Mutating a nanobody against a clostridial Se/S carrier-like domain

The target is a putative Se/S carrier protein-like domain-containing protein from Clostridia: MDVRMITVSSQTIAIKAQRMLRKNGIRCKIVRPSPRQTPHGCGFGLQVDVYSVAAAMDFLEAADIPFGDVVG

The starting nanobody, numbered sequentially along its chain, is: EVQLQASGGGFVQPGGSLRLSCAASGATVSDGDMGWFRQAPGKEREFVSAIGGINSNKHYYADSVKGRFTISRDNSKNTVYLQMNSLRAEDTATYYCAWRSSDDDSVAWDYWGQGTQVTVSS

Predicted complex (target, then binder):
């Protein structure tokens, strides 16, 4: 697949993450994961291109924005 | 209507080179992202390389092609190129170019060319 989803626990975190990633040139869209993609049925995802996952994770870590598993 | 024409495929021996072209009409390629993808028979389509729009100015490569493939754009010809060097048998696939506008955050690729065949065989 040419798309990945970085999971986050809340909409507030997702919006903060998307804003920061866009500012750094990373295209991403906020989505709701399917029940199969989230272990406990709640959460949000940041859809990114497969080639952006490593950079996106680096930016999130540097900004202390918590994220969960990368799925997809 | 956006149309993409991929060309430049062919037969080549291992270690050889090819240059693919993707010419676009109906959109200015630098107003969005252009990507190269490939699909071998019986396998899923996979990402190869991408070049961001003029404001992104970034080049991306799948790990399997880094150091061997180079993506570039000629805005005067509204065309994106993929220079493929040191070709291997596993690079054999139909190569597709795709384009998407910078207008939204969707990660979907909206426009696809018909593909050009690359065959690497001894």

All structures and effects here come from computational prediction, and none has been confirmed by experiment.

The first step, R100P + D105L + V107I in CDR3, is predicted to weaken binding. Proline gives up R100's salt bridge to target D49 and its hydrogen bond to Y51, while leucine loses D105's salt bridge to target R22. I107 touches more of the target than valine does, but the nanobody docks differently. The lost charge pairs are a plausible cause, though no single mutation can be blamed. The starting design stays as the template, meaning the best design so far.

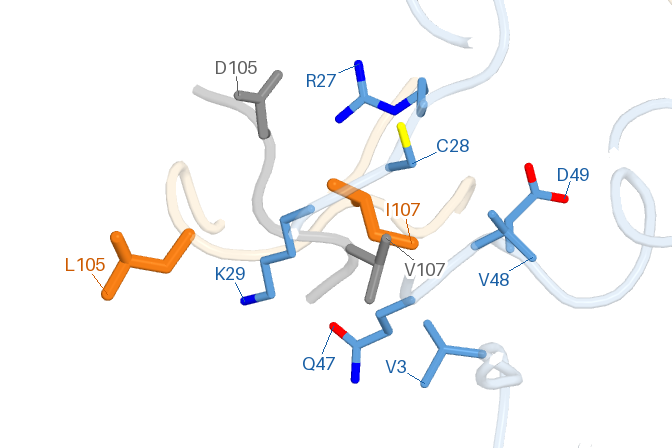
V107I and D105L near target V3, R27, K29 and D49, with old side chains in gray, new ones in orange and target residues in blue. These views use one predicted model apiece and draw its polar contacts as dashes; the text counts only contacts that most of the models share.

R100S on its own is expected to hurt. Arginine lies against target R27, despite their shared charge, and reaches D49 and Y51. Serine only grazes R27, and the nanobody shifts. The long, positive side chain seems to help set the binding orientation.

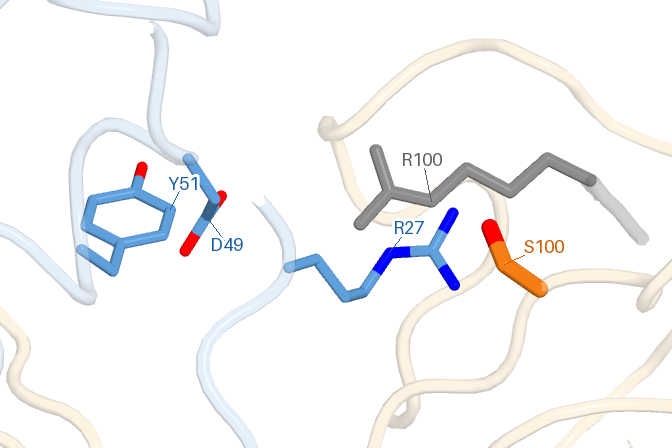
R100S with target R27, D49 and Y51.

With S106Y, also in CDR3, predicted binding weakens. The backbone hydrogen bond to target R27 survives and the ring settles against K29, while the nanobody's D105 loses touch with target Q18 and K29. The ring may crowd the loop, but the contacts alone don't settle the cause.

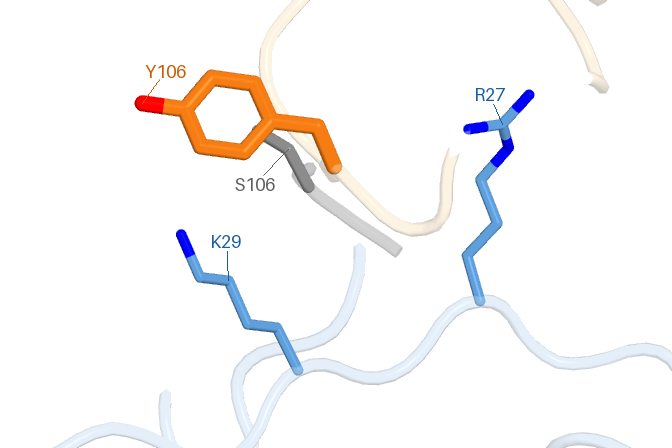
S106Y beside target R27 and K29.

D104S + S106G + V107I is expected to make little difference, so the template stays. Positions 104 and 106 keep their backbone hydrogen bonds to target R27, but D104's salt bridge to it goes. I107 adds contact with target R27, K29 and D49 while leaving Q47. Gains and losses may cancel.

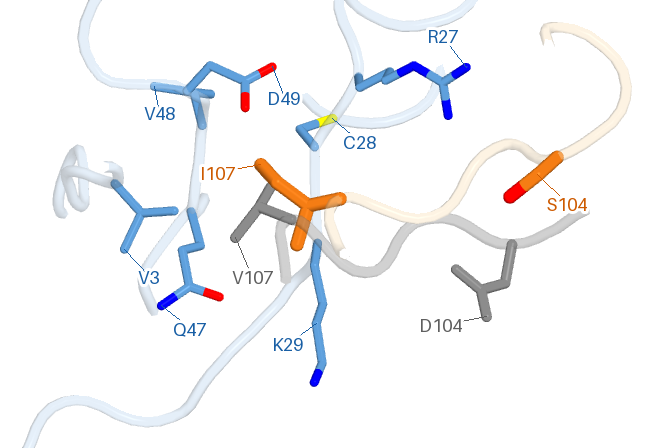
V107I and D104S with target V3, R27, K29 and D49.

V107F is predicted to strengthen binding and becomes the template. Valine touches target V3, Q47 and V48, and phenylalanine extends that to M1, R27, C28, K29 and D49. A flat, nonpolar ring probably suits this largely strand-built patch, where it can cover both valines and the carbon portions of polar side chains. Elsewhere, the nanobody's S56 gains a hydrogen bond to target G25, while framework R45 loses its salt bridge to target D2.

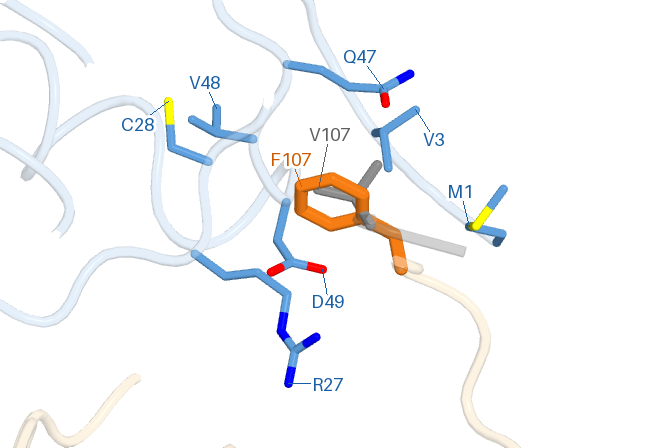
V107F among target M1, V3, R27, C28, Q47, V48 and D49.

F107D is expected to hurt badly. The ring's broad contact is gone, and the prediction no longer places the nanobody with any certainty. A short, charged side chain is probably a poor match beside target V3, V48 and the negative D49.

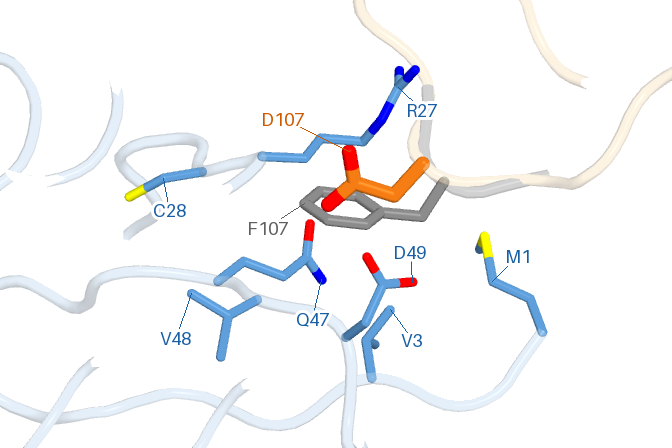
F107D, overlaid on the template's pose, with target V3, R27, V48 and D49.

For R100Y, the prediction is much weaker binding. No reliable binding arrangement emerges, so there are no new contacts to read. Tyrosine is large and can hydrogen bond, but it cannot replace arginine's salt bridge to target D49, which may be what matters.

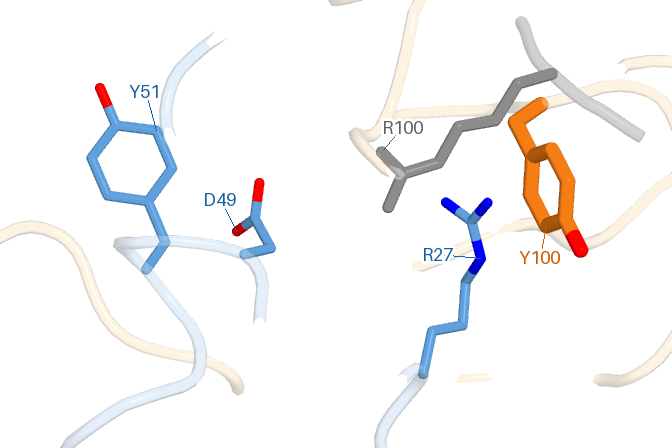
R100Y with target R27, D49 and Y51.

Together, the CDR3 mutations S102N + F107P + A108P are expected to hurt. N102 gains a hydrogen bond to target R27, and position 108 stays peripheral. P107 loses the ring's contacts with target M1, V3, K29 and D49, and the nanobody moves. Losing the ring is a likely cause, although prolines also constrain the loop and the effects can't be separated here.

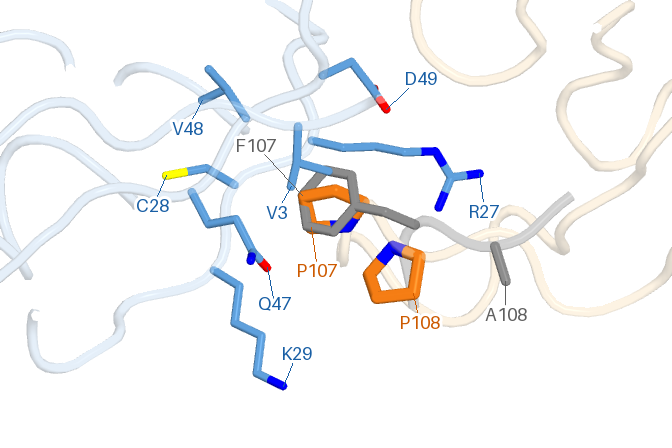
F107P and A108P near target V3, R27, Q47 and V48.

F107W is predicted to weaken binding sharply. Tryptophan touches nearly the same target residues as phenylalanine, so coverage doesn't explain the drop. The nanobody's D105 does lose its salt bridge to target R22, hinting that the larger ring disturbs the neighboring loop.

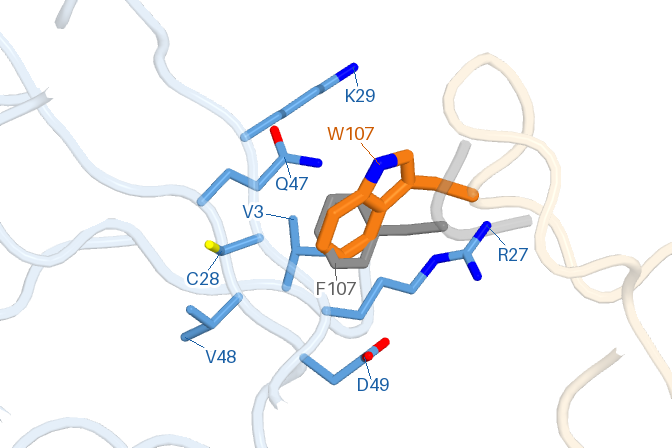
F107W among target V3, R27, C28, K29, Q47, V48 and D49.

K58L, in CDR2, is expected to help and is carried forward. Lysine only brushes target N24, G25, I26, A55 and F59, whereas leucine nestles against I26 and F59. A compact, nonpolar side chain appears to suit these hydrophobic residues better than a flexible, charged one, even though the nanobody's S56 loses its hydrogen bond to target G25.

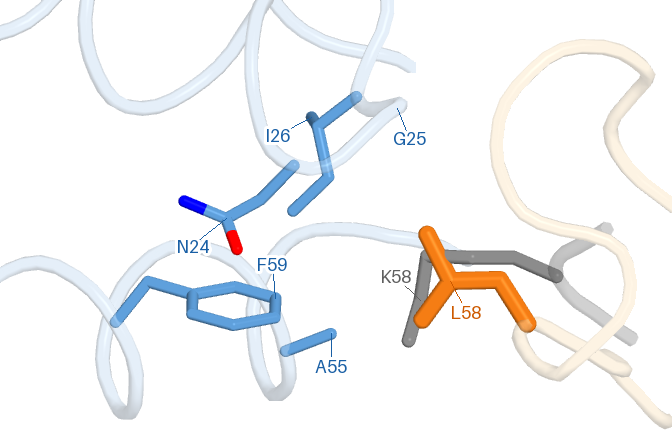
K58L with target N24, G25, I26, A55 and F59.

I54M, in the same loop, leaves predicted binding about where it is and is not kept. Neither side chain makes consistent contact with the target, so the swap probably has little to act on.

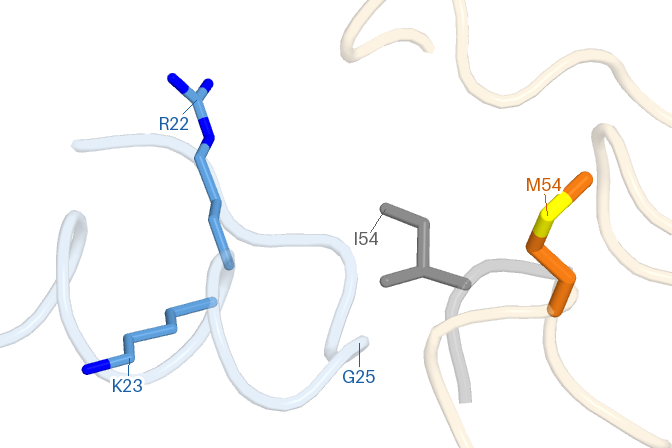
I54M with target R22, K23 and G25.

The CDR3 combination S101D + S102D + S106N is predicted to strengthen binding, and all three mutations join the template. Their own contacts hardly change: 101 and 106 still hydrogen bond to target R27 through the backbone, and 102 still just skims it. Their neighbors rearrange, with D103 gaining a backbone hydrogen bond to R27 and D104 moving its salt bridge from R27 to target R22. Extra negative charge plausibly complements target R22, R27 and K29, but the gain can only be assigned to the set.

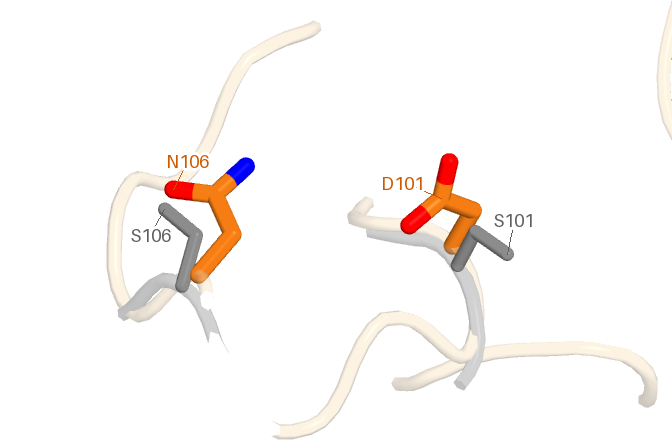
S101D and S106N in the nanobody's CDR3.

F107P alone is expected to hurt severely. Proline keeps contact with target V3, R27, Q47 and V48 but loses C28, K29 and D49, and the framework repositions around target Y51. Proline's small ring likely cannot fill the space phenylalanine occupies, and it restricts the backbone too.

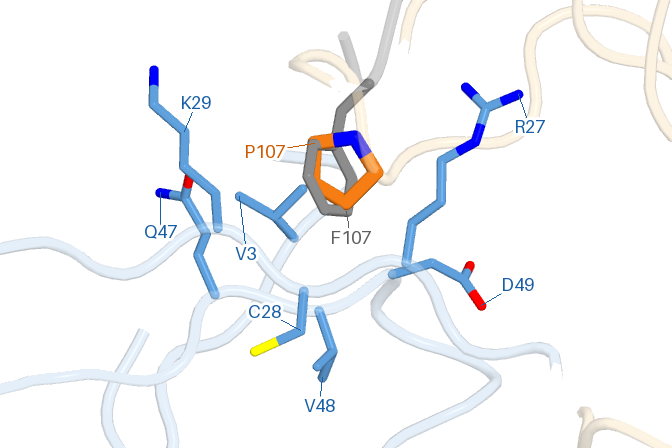
F107P with target V3, R27, C28, K29, Q47, V48 and D49.

A large predicted weakening follows R100H, and the docking becomes too uncertain to interpret. Histidine is shorter than arginine and mostly uncharged at neutral pH. Like proline, serine and tyrosine, it probably cannot reproduce the paired contacts with target D49 and Y51.

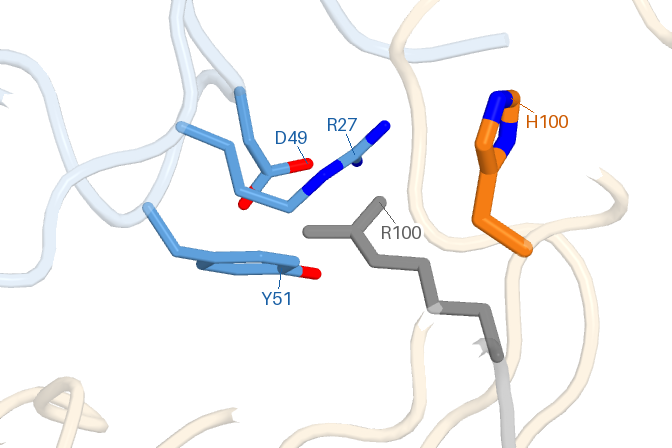
R100H with target R27, D49 and Y51.

D33K, in CDR1, is predicted to weaken binding greatly. Aspartate forms a salt bridge with target R27, and with lysine there is no dependable model of the complex. The charge reversal presumably turns attraction into repulsion, at an arginine that already has the nanobody's R100 close by.

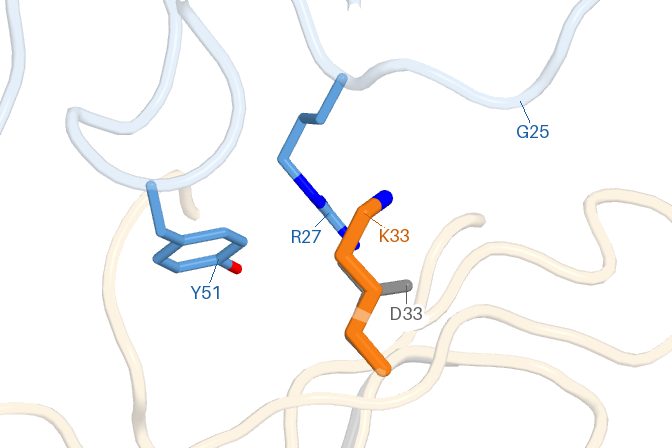
D33K, overlaid on the template's pose, with target G25, R27 and Y51.

L58W is expected to hurt a great deal. Leucine rests against target I26, while tryptophan leaves it for G25 and F59. Over in CDR3, D105 also loses a backbone hydrogen bond to target K29. Being hydrophobic is apparently not enough here, and the indole may be too bulky to sit where leucine does.

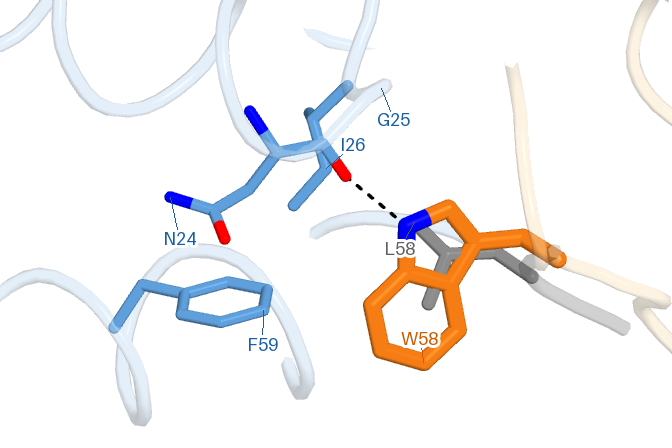
L58W with target N24, G25, I26 and F59.

D104E has essentially no predicted effect, so aspartate stays. Glutamate keeps the salt bridge to target R22 and loses contact with R27. The position seems tolerant, which agrees with the neutral result for the earlier combination containing D104S.

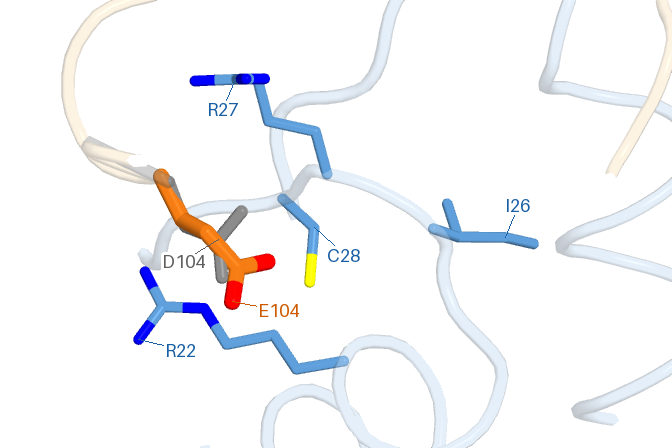
D104E with target R22, I26, R27 and C28.

On the current template, F107W is again predicted to weaken binding sharply. Tryptophan retains phenylalanine's contacts and adds target M1, yet D105 once more loses its salt bridge to target R22, and D104 stops resting against R22 and R27. The repeat supports the inference that an oversized ring pushes the acidic loop out of position.

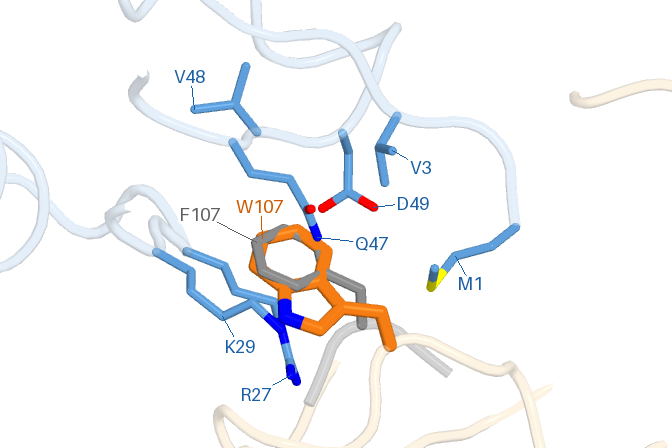
F107W among target M1, V3, R27, K29, Q47, V48 and D49.

The best design overall carries K58L + S101D + S102D + S106N + V107F. It is predicted to bind far more strongly than the starting nanobody, with a confidently modelled interface: EVQLQASGGGFVQPGGSLRLSCAASGATVSDGDMGWFRQAPGKEREFVSAIGGINSNLHYYADSVKGRFTISRDNSKNTVYLQMNSLRAEDTATYYCAWRDDDDDNFAWDYWGQGTQVTVSS

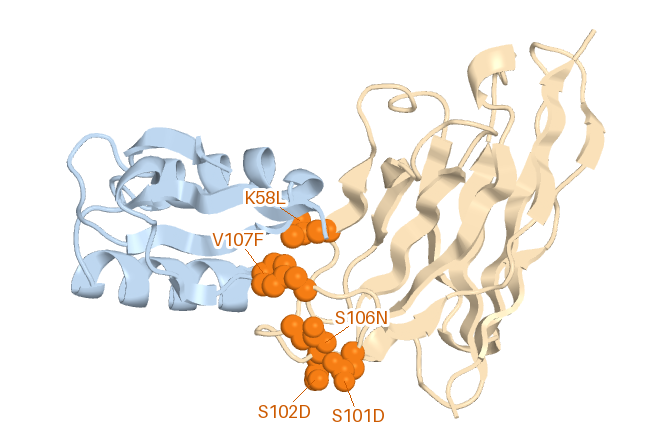
The final complex, with the target in pale blue, the nanobody in pale orange and the mutated side chains as orange spheres.

For this target, the predictions favor phenylalanine at nanobody position 107, covering the patch around target V3, C28, Q47 and V48, and a medium-sized hydrophobic residue such as leucine at 58, against target I26. They favor arginine at 100 to reach target D49 and Y51, and aspartate at 33 to pair with target R27. The rest of CDR3 does best as an acidic, polar loop whose backbone hydrogen bonds to R27 while D104 and D105 pair with target R22. The nanobody's F47, A50, Y60 and W109 also surround target Y51, though their importance is untested.

The predictions argue against replacing R100, putting a positive charge at 33, using tryptophan at 58 or 107, aspartate or proline at 107, or tyrosine at 106. Positions 54 and 104 tolerate conservative swaps. At both 58 and 107, a side chain that fits the site is favored over the largest one tried.